Side-chain changes in a minibinder against an FmdB zinc ribbon protein

The target is a bacterial protein annotated as a regulatory protein containing an FmdB zinc ribbon domain. The site lies mainly along its C-terminal helices and extends onto nearby strands and the loops at both ends of the chain.

The target sequence is: MCQSYKIACTCNQNEAEIFFGKMVLNETAIEEVYCPRCSQTVDSKHASRVWDNDWVLEMNLDVVRQYAGSMGISPQELTAEKVFDDGYATWVGITPDDTQRRNQERDQIQKLAKTDILAYYEAMKEWGLSREKRFSDEGWRKMRAYK

The 73-residue binder starts as: NKQLEILIKALANFTDYDDDEDFLEDLLDRHRSGELSFADAADELMDFVEKSYFFGFDLEKFFDDARDFISSQ

Structure prediction before any mutation:
Amino acid sequence: MCQSYKIACTCNQNEAEIFFGKMVLNETAIEEVYCPRCSQTVDSKHASRVWDNDWVLEMNLDVVRQYAGSMGISPQELTAEKVFDDGYATWVGITPDDTQRRNQERDQIQKLAKTDILAYYEAMKEWGLSREKRFSDEGWRKMRAYK
Amino acid sequence: NKQLEILIKALANFTDYDDDEDFLEDLLDRHRSGELSFADAADELMDFVEKSYFFGFDLEKFFDDARDFISSQ
């Protein structure tokens, strides 16, 4: 299973989940996350930052630089955007409402696994595709698609 | 649960990515050995589906390819 990391925004009201591709980076590469409320005071134009959907992720580029050889990125080109574009990281912002809705949806689908495997399969498929459309429409990045 | 194991096996047979196939086969083995309960195995399968977008897995093709196998059971 591919590695991921959850980190709360400085406001502690929202969190993000970061996904690490190709098993190169880990949570030590992540400095901070700013949700849309907190990101309004953050300058998004910085080599260490990625801006998606009014969320800002700040990477620790000193840590990331230690992996530059493994990622094939020259130190002069190393930015958080390059790391994401090359498929070594991606992410999604998560609100409490997202978590509650996700949990309710999963609970309903899990009940089918015990009694009706085809219904479980169809519900899981529909749920997964609905989430993919949401993430795509919101502009969250796929990792493997950029290879 | 035998129904869940059939689903996991069907899904593992039709993934295009070796790492995803390895995960699903390991999930199946852990459930068969008793290491994972039915609830934990189902939860891990849902976790896999939930994160598929971010790892670039073609979820629609995956489910469509596995559907005929599941229906034949």
């Amino acid at each position: 299973m591919c590695q991921s990391y959850k980190i709360a925004c400085t406001c502690n009201q929202n969190e993000a989940e970061i996904f690490f591709g190709k098993m190169v980076l880990n949570e030590t590469a992540i400095e901070e996350v700013y949700c849309p409320r907190c990101s309004q005071t953050v300058d998004s134009k910085h080599a260490s930052r990625v801006w998606d959907n009014d969320w800002v992720l700040e990477m620790n580029l000193d840590v990331v630089r230690q992996y530059a050889g493994s990622m094939g990125i020259s130190p002069q080109e190393l930015t958080a955007e390059k790391v994401f574009d090359d498929g070594y990281a991606t992410w999604v912002g998560i609100t409490p409402d997202d978590t509650q809705r996700r949990n309710q949806e999963r609970d309903q689908i899990q009940k089918l696994a015990k009694t009706d495997i085809l219904a479980y399969y169809e519900a899981m498929k529909e749920w997964g595709l609905s989430r993919e459309k949401r993430f795509s429409d919101e502009g969250w990045r796929k990792m493997r698609a950029y290879k | 649960n035998k129904q869940l194991e059939i689903l996991i096996k069907a899904l593992a047979n039709f993934t295009d990515y070796d790492d995803d196939e390895d995960f699903l086969e390991d999930l199946l083995d852990r459930h068969r050995s008793g290491e994972l309960s039915f609830a934990d195995a189902a939860d891990e399968l849902m976790d896999f589906v939930e994160k598929s977008y971010f790892f670039g897995f073609d979820l629609e093709k995956f489910f469509d390819d596995a559907r005929d196998f599941i229906s034949s059971q």

All structures and outcomes described here are computational predictions, untested in the laboratory. Each mutant is compared with the parent sequence, meaning the best design up to that point.

The first mutant combines Leu4Ile in helix 1 with Met46Arg in helix 3, and is predicted to be harmful. Position 4 only grazes target Ile117 with either residue. Met46 lies against the target's Arg106, Ile109, Tyr120, Met124 and Trp127, whereas arginine loses Ile109 and Tyr120 and brings a positive charge close to Arg106. The binder's Glu50 also loses its salt bridge to Arg106. Charge repulsion in a largely hydrophobic pocket is the likely cause, although the two changes are not separated.

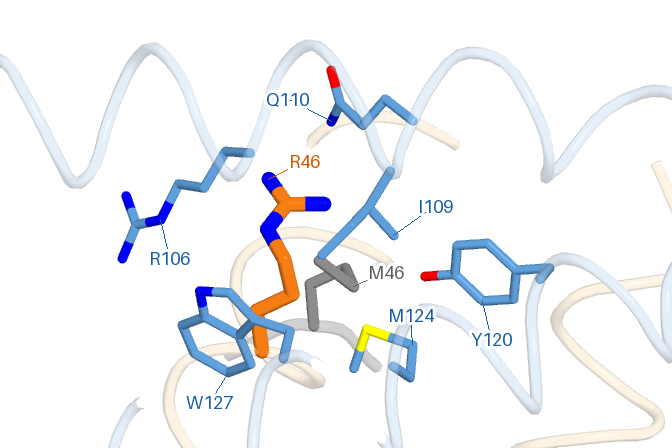
Met46Arg near target Arg106, Ile109, Tyr120, Met124 and Trp127, with the old side chain gray, the new one orange and target residues blue. Only one of the repeated predictions is pictured each time, with dashes for its possible hydrogen bonds; a bond that most other predictions lack is treated as absent in the text.

With Met46Phe and Phe54Arg, both in helix 3, the modelled interface deteriorates sharply. Phenylalanine at 46 keeps part of the methionine's pocket but misses target Ile109 and Tyr120. Phe54 rests among the target's Phe19, Thr90, Val92 and Phe135 and forms a backbone hydrogen bond with Met143. Arginine retains only Thr90 of these, and a new salt bridge to target Asp52 and hydrogen bond to the Arg141 backbone evidently do not make up for the mutant's losses.

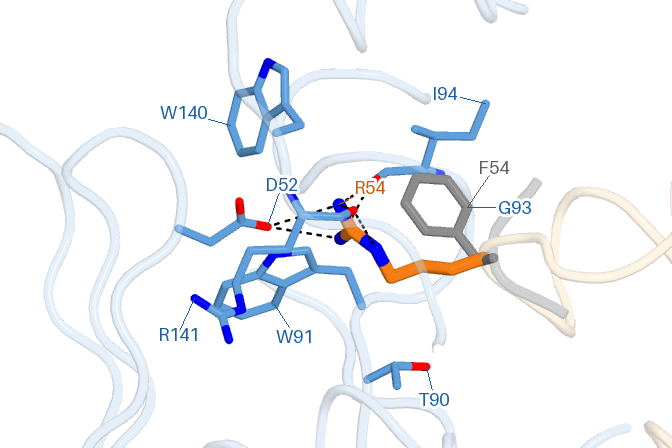
Phe54Arg with target Asp52, Thr90, Trp91 and Arg141.

Glu50Asp and Ser52Gly, also in helix 3, are together predicted to be harmless. Glu50 forms salt bridges with target Arg102, Arg106 and Arg131. The shorter aspartate no longer reaches Arg106 but keeps the others, which may be enough in this basic patch. Glycine gives up only a marginal contact with target Glu132.

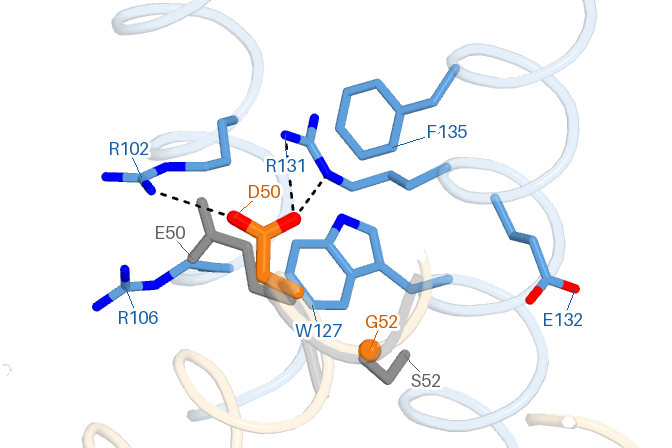
Glu50Asp and Ser52Gly with target Arg102, Arg106, Trp127, Arg131 and Glu132.

Tyr53Phe, in helix 3, leaves the modelled interface about as good as before. Removing the hydroxyl costs a hydrogen bond to the backbone of target Trp140, but the ring still lies against Glu132, Phe135, Ser136, Trp140 and Lys142. The ring appears to matter more than the hydroxyl.

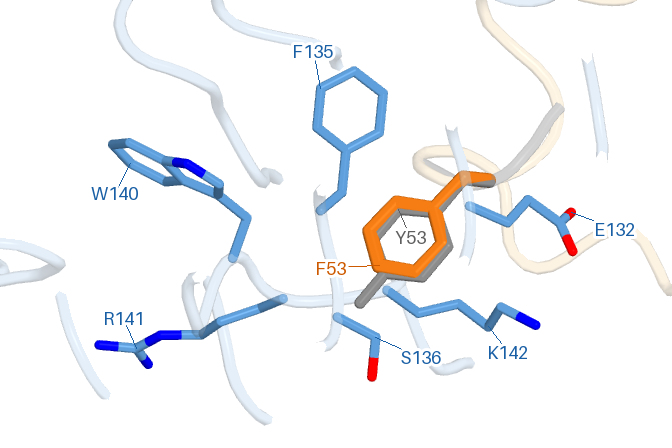
Tyr53Phe with target Glu132, Phe135, Ser136, Trp140 and Lys142.

In helix 4, Glu60Asn is predicted to be harmless. Both side chains contact target Leu129, and the glutamate has no salt bridge with the target to lose.

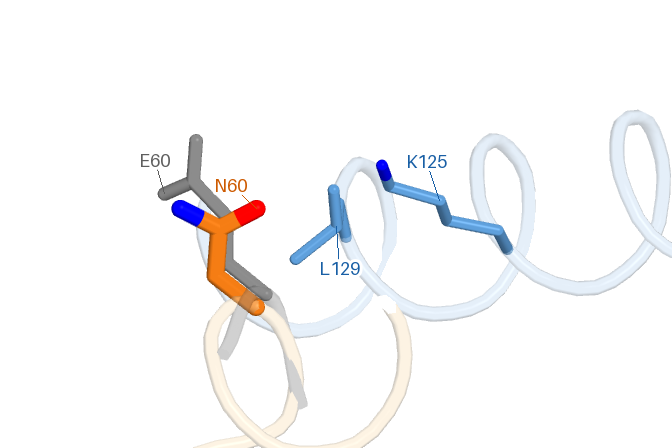
Glu60Asn with target Lys125 and Leu129.

Further along helix 4, Ile70Val makes little difference to the prediction. The smaller valine loses isoleucine's contact with target Tyr121, suggesting that this contact is dispensable.

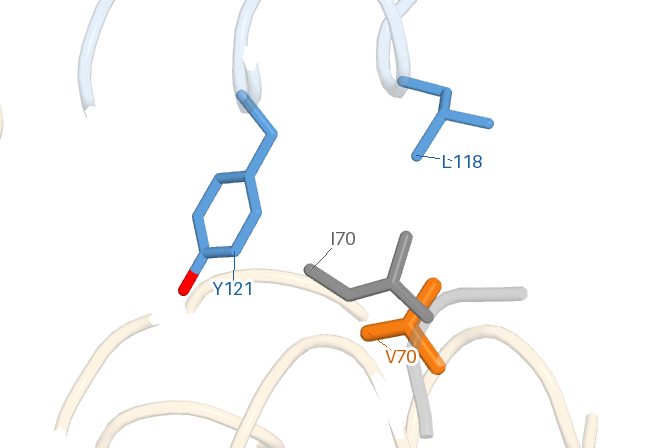
Ile70Val with target Leu118 and Tyr121.

Phe54Arg on its own is predicted to be very harmful. Arginine leaves the patch formed by target Phe19, Thr90, Val92 and Phe135, and touches only Met143, without the backbone hydrogen bond. The neighbouring Tyr53 of the binder also loses its hold on target Ser136 and Trp140. A flexible, charged side chain seems a poor substitute for a ring in this mostly nonpolar site. This change could by itself explain the earlier double mutant, so the effect of Met46Phe remains unknown.

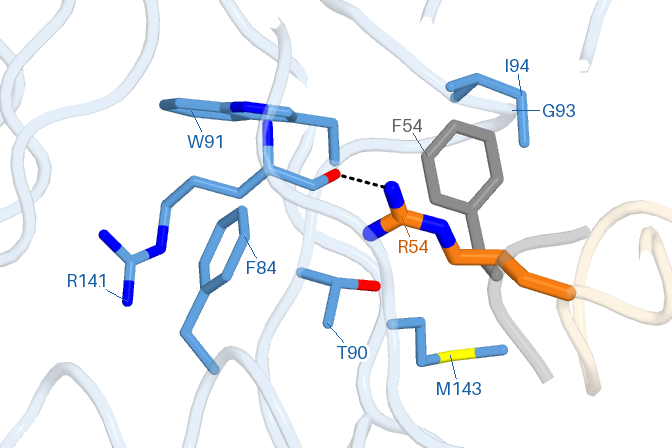
Phe54Arg with target Thr90, Trp91, Arg141 and Met143.

When Leu45Ala in helix 3 is paired with Asp64Pro in helix 4, the modelled interface deteriorates. Alanine scarcely reaches target Met124, which leucine covers. Proline removes the salt bridge from position 64 to target Lys125, although the binder's Asp65 takes it over, and the binder's Arg67 loses contact with target Tyr121. Thinner hydrophobic packing and a proline distorting the helix are both plausible causes.

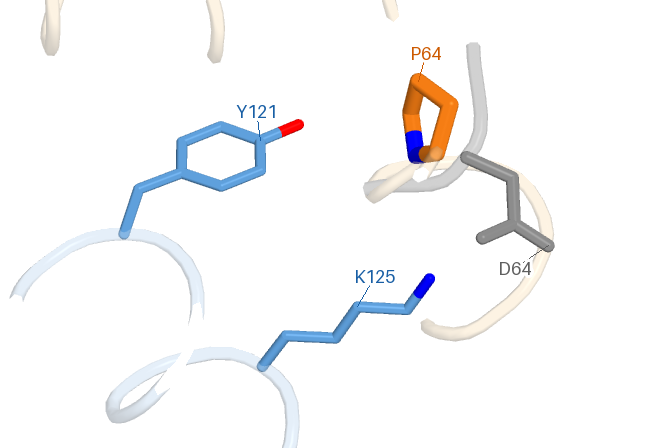
Asp64Pro with target Tyr121 and Lys125, the old binder laid onto the new pose.

Leu11Lys, in helix 1, is predicted to be harmless. Leucine only skims target Tyr121 and Met124, and lysine skims Met124, so the position seems peripheral enough to accept a charge.

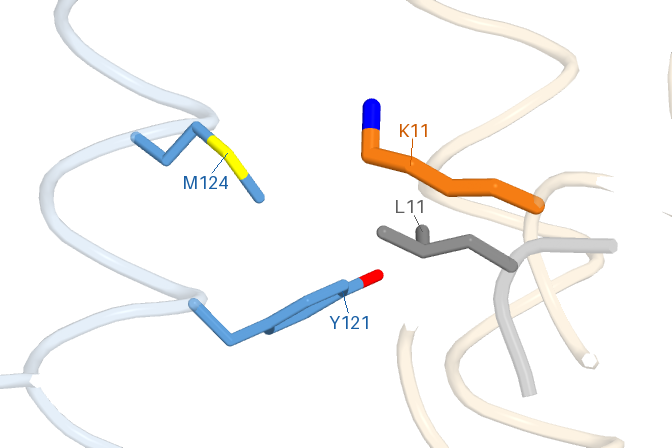
Leu11Lys with target Tyr121 and Met124.

With Leu11Thr, the modelled interface likewise holds steady. Threonine makes no lasting contact with the target, which supports the view that leucine's light contacts contribute little.

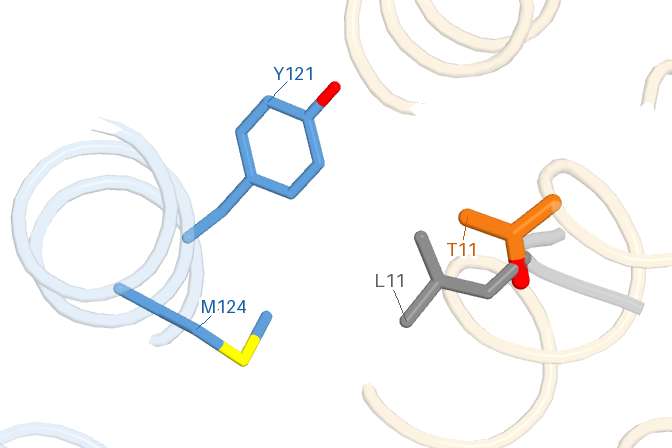
Leu11Thr with target Tyr121 and Met124.

The combination of Phe23Arg in helix 2 and Phe55Leu in helix 3 is predicted to be harmless. Phe23 has no stable target contact, and arginine just reaches target Met1. Leucine sits more loosely than Phe55 against target Cys2, Phe19 and Met143, and the binder's Phe54 loses its backbone hydrogen bond. New polar contacts from the binder's Asp16 and Asp18 to target Lys147 may offset these losses.

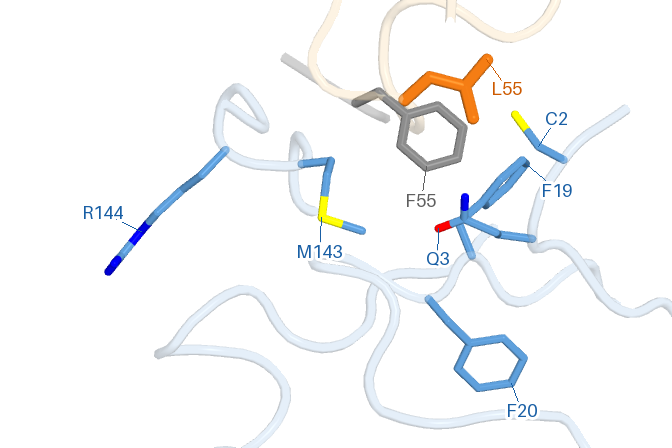
Phe55Leu with target Cys2, Phe19 and Met143.

With Leu7Ile in helix 1, the modelled interface improves. Leucine contacts target Ile117, Tyr120 and Tyr121, and isoleucine keeps Ile117 and Tyr121. Elsewhere, the binder's Phe38 gains contact with target Ile117, and its Asp19 forms a backbone hydrogen bond with target Met1. The β-branched side chain may let the binder settle differently, since the local contacts alone do not explain the gain. This mutant becomes the parent sequence.

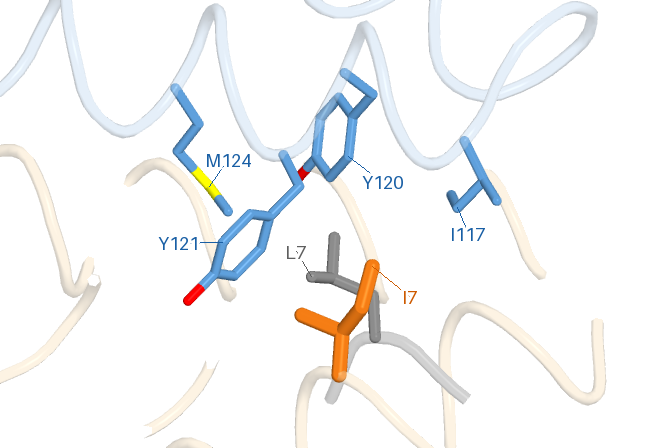
Leu7Ile with target Ile117, Tyr120 and Tyr121.

Met46Leu is predicted to be harmless. Leucine reproduces methionine's contacts with target Arg106, Ile109, Tyr120, Met124 and Trp127, as suits a nonpolar residue of similar size. The binder's Asp19 loses its hydrogen bond to target Met1 at no apparent cost.

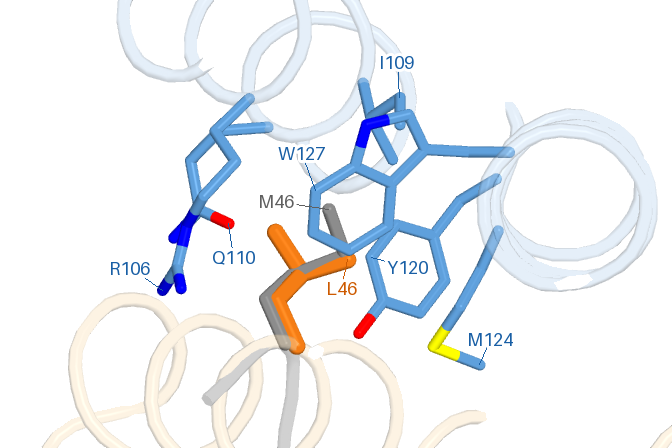
Met46Leu with target Arg106, Ile109, Tyr120, Met124 and Trp127.

Tyr53Trp neither improves nor impairs the modelled interface appreciably. The larger ring covers the same target residues, exchanging the hydrogen bond to the Trp140 backbone for bonds to the backbones of Arg141 and Met143. The site thus accepts each aromatic residue tried.

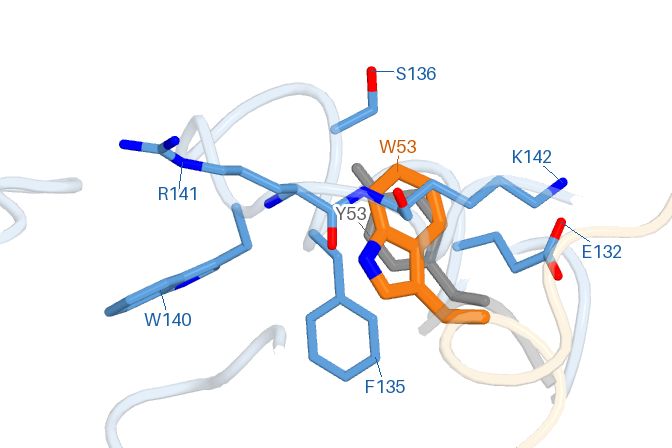
Tyr53Trp with target Glu132, Phe135, Trp140, Arg141 and Lys142.

Ala42Ser, in helix 3, is also predicted to be harmless. Alanine sits against target Tyr120 and hydrogen-bonds to it through the backbone, while serine still bonds to Tyr120 and touches Gln110. The binder's Leu4 and Ile7 gain contact with Tyr120 as its Phe38 loses target Lys114 and Ile117, apparently an even trade.

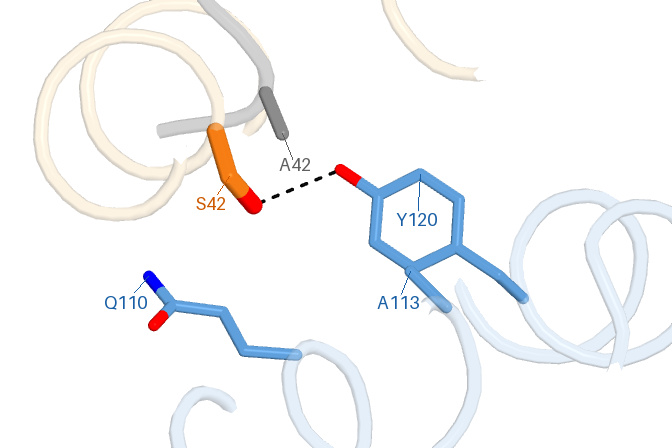
Ala42Ser with target Gln110, Ala113 and Tyr120.

For Phe38Thr, in helix 3, the prediction is essentially unchanged. Phenylalanine lies against target Ala113, Lys114 and Ile117, whereas threonine only brushes Ala113 and Ile117. A large ring therefore seems unnecessary at this edge of the site.

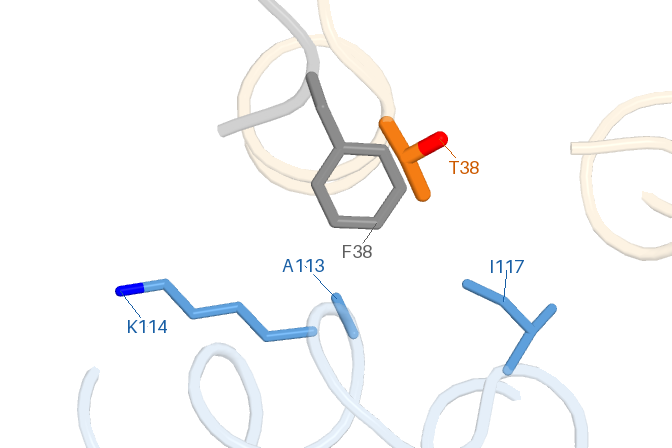
Phe38Thr with target Ala113, Lys114 and Ile117.

Ile7Val together with Phe38Leu is predicted to be helpful. Valine keeps target Tyr121 but releases Ile117, and leucine only lightly touches the residues that Phe38 covers. The gains lie elsewhere: the binder's Phe48 meets target Met1, and its Glu50 and Phe57 make backbone hydrogen bonds with target Arg131 and Lys142, respectively. Less bulk near Ile117 may permit a better overall fit, but neither change can be credited alone. Both are carried into the new parent sequence.

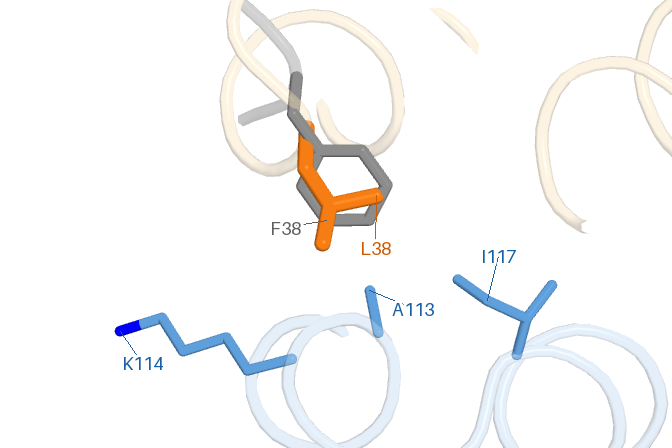
Phe38Leu with target Ala113, Lys114 and Ile117.

The modelled interface deteriorates greatly with Glu50Gln in helix 3 and Phe63Asn in helix 4. Neutral glutamine keeps its contact with target Trp127 but loses the salt bridges to Arg102 and Arg106 and the hydrogen bond to Arg131. Asparagine preserves the backbone hydrogen bond to target Tyr121 but not phenylalanine's packing against it. The earlier tolerance of aspartate is consistent with a need for negative charge at 50, though the lost ring at 63 could matter as much.

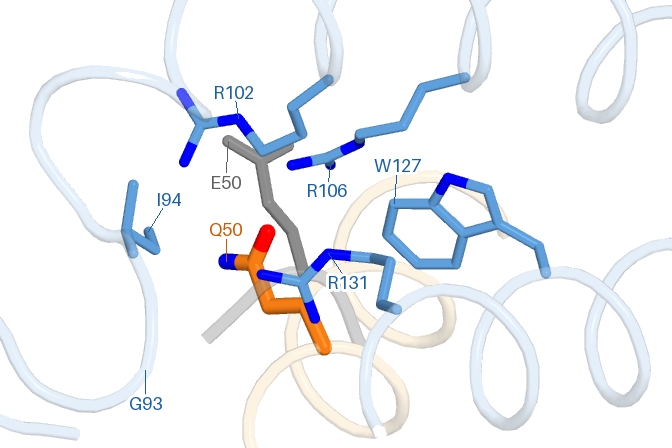
Glu50Gln with target Arg102, Arg106, Trp127 and Arg131.

Tyr17Ile, in the loop before helix 2, and Asp18Glu, within that helix, are jointly predicted to be harmful. In the parent sequence, Tyr17 lies along target Ala145, Tyr146 and Lys147, and Asp18 forms a salt bridge with Lys147. Neither replacement keeps a stable target contact, so the loss of this grip on the target's tail is the probable cause.

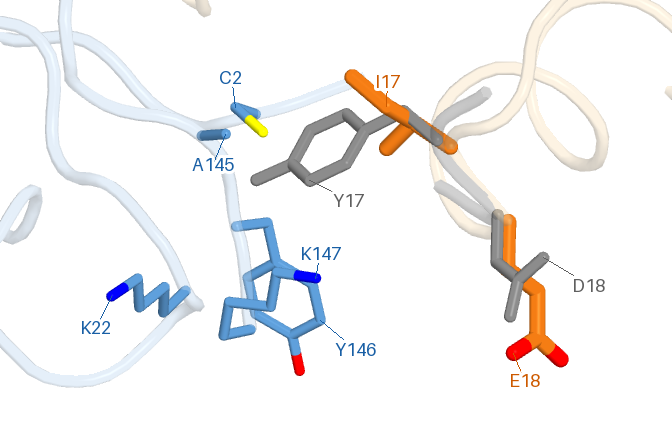
Tyr17Ile and Asp18Glu with target Ala145, Tyr146 and Lys147.

The best design overall differs from the start by Leu7Val and Phe38Leu. It is predicted to be far better than the starting design, and its interface is modelled with confidence.

Its sequence is: NKQLEIVIKALANFTDYDDDEDFLEDLLDRHRSGELSLADAADELMDFVEKSYFFGFDLEKFFDDARDFISSQ

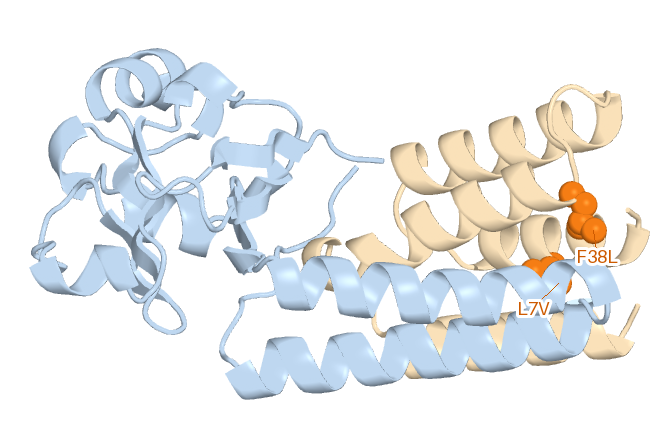
The final complex, with the target pale blue, the binder pale orange and the side chains that differ from the start as orange spheres.

The predictions favor a binder anchored by helix 3. The clearest case is Phe54, whose ring fits against target Phe19, Val92 and Phe135 and for which arginine is strongly disfavored. Position 53 accepts any of the aromatic residues tried, and position 46 suits methionine or leucine against target Met124 and Trp127. Evidence from paired changes further favors an acidic residue at 50 facing the target's arginines, and keeping the binder's Leu45, Phe63, Asp64, Tyr17 and Asp18. Near target Ile117 and Tyr121, the favored combination is the modest hydrophobic pair Val7 and Leu38, while binder positions 11, 60 and 70 tolerate the changes tried. The models argue against positive charge at 46 or 54, proline within helix 4, and changes that release the target's C-terminal tail.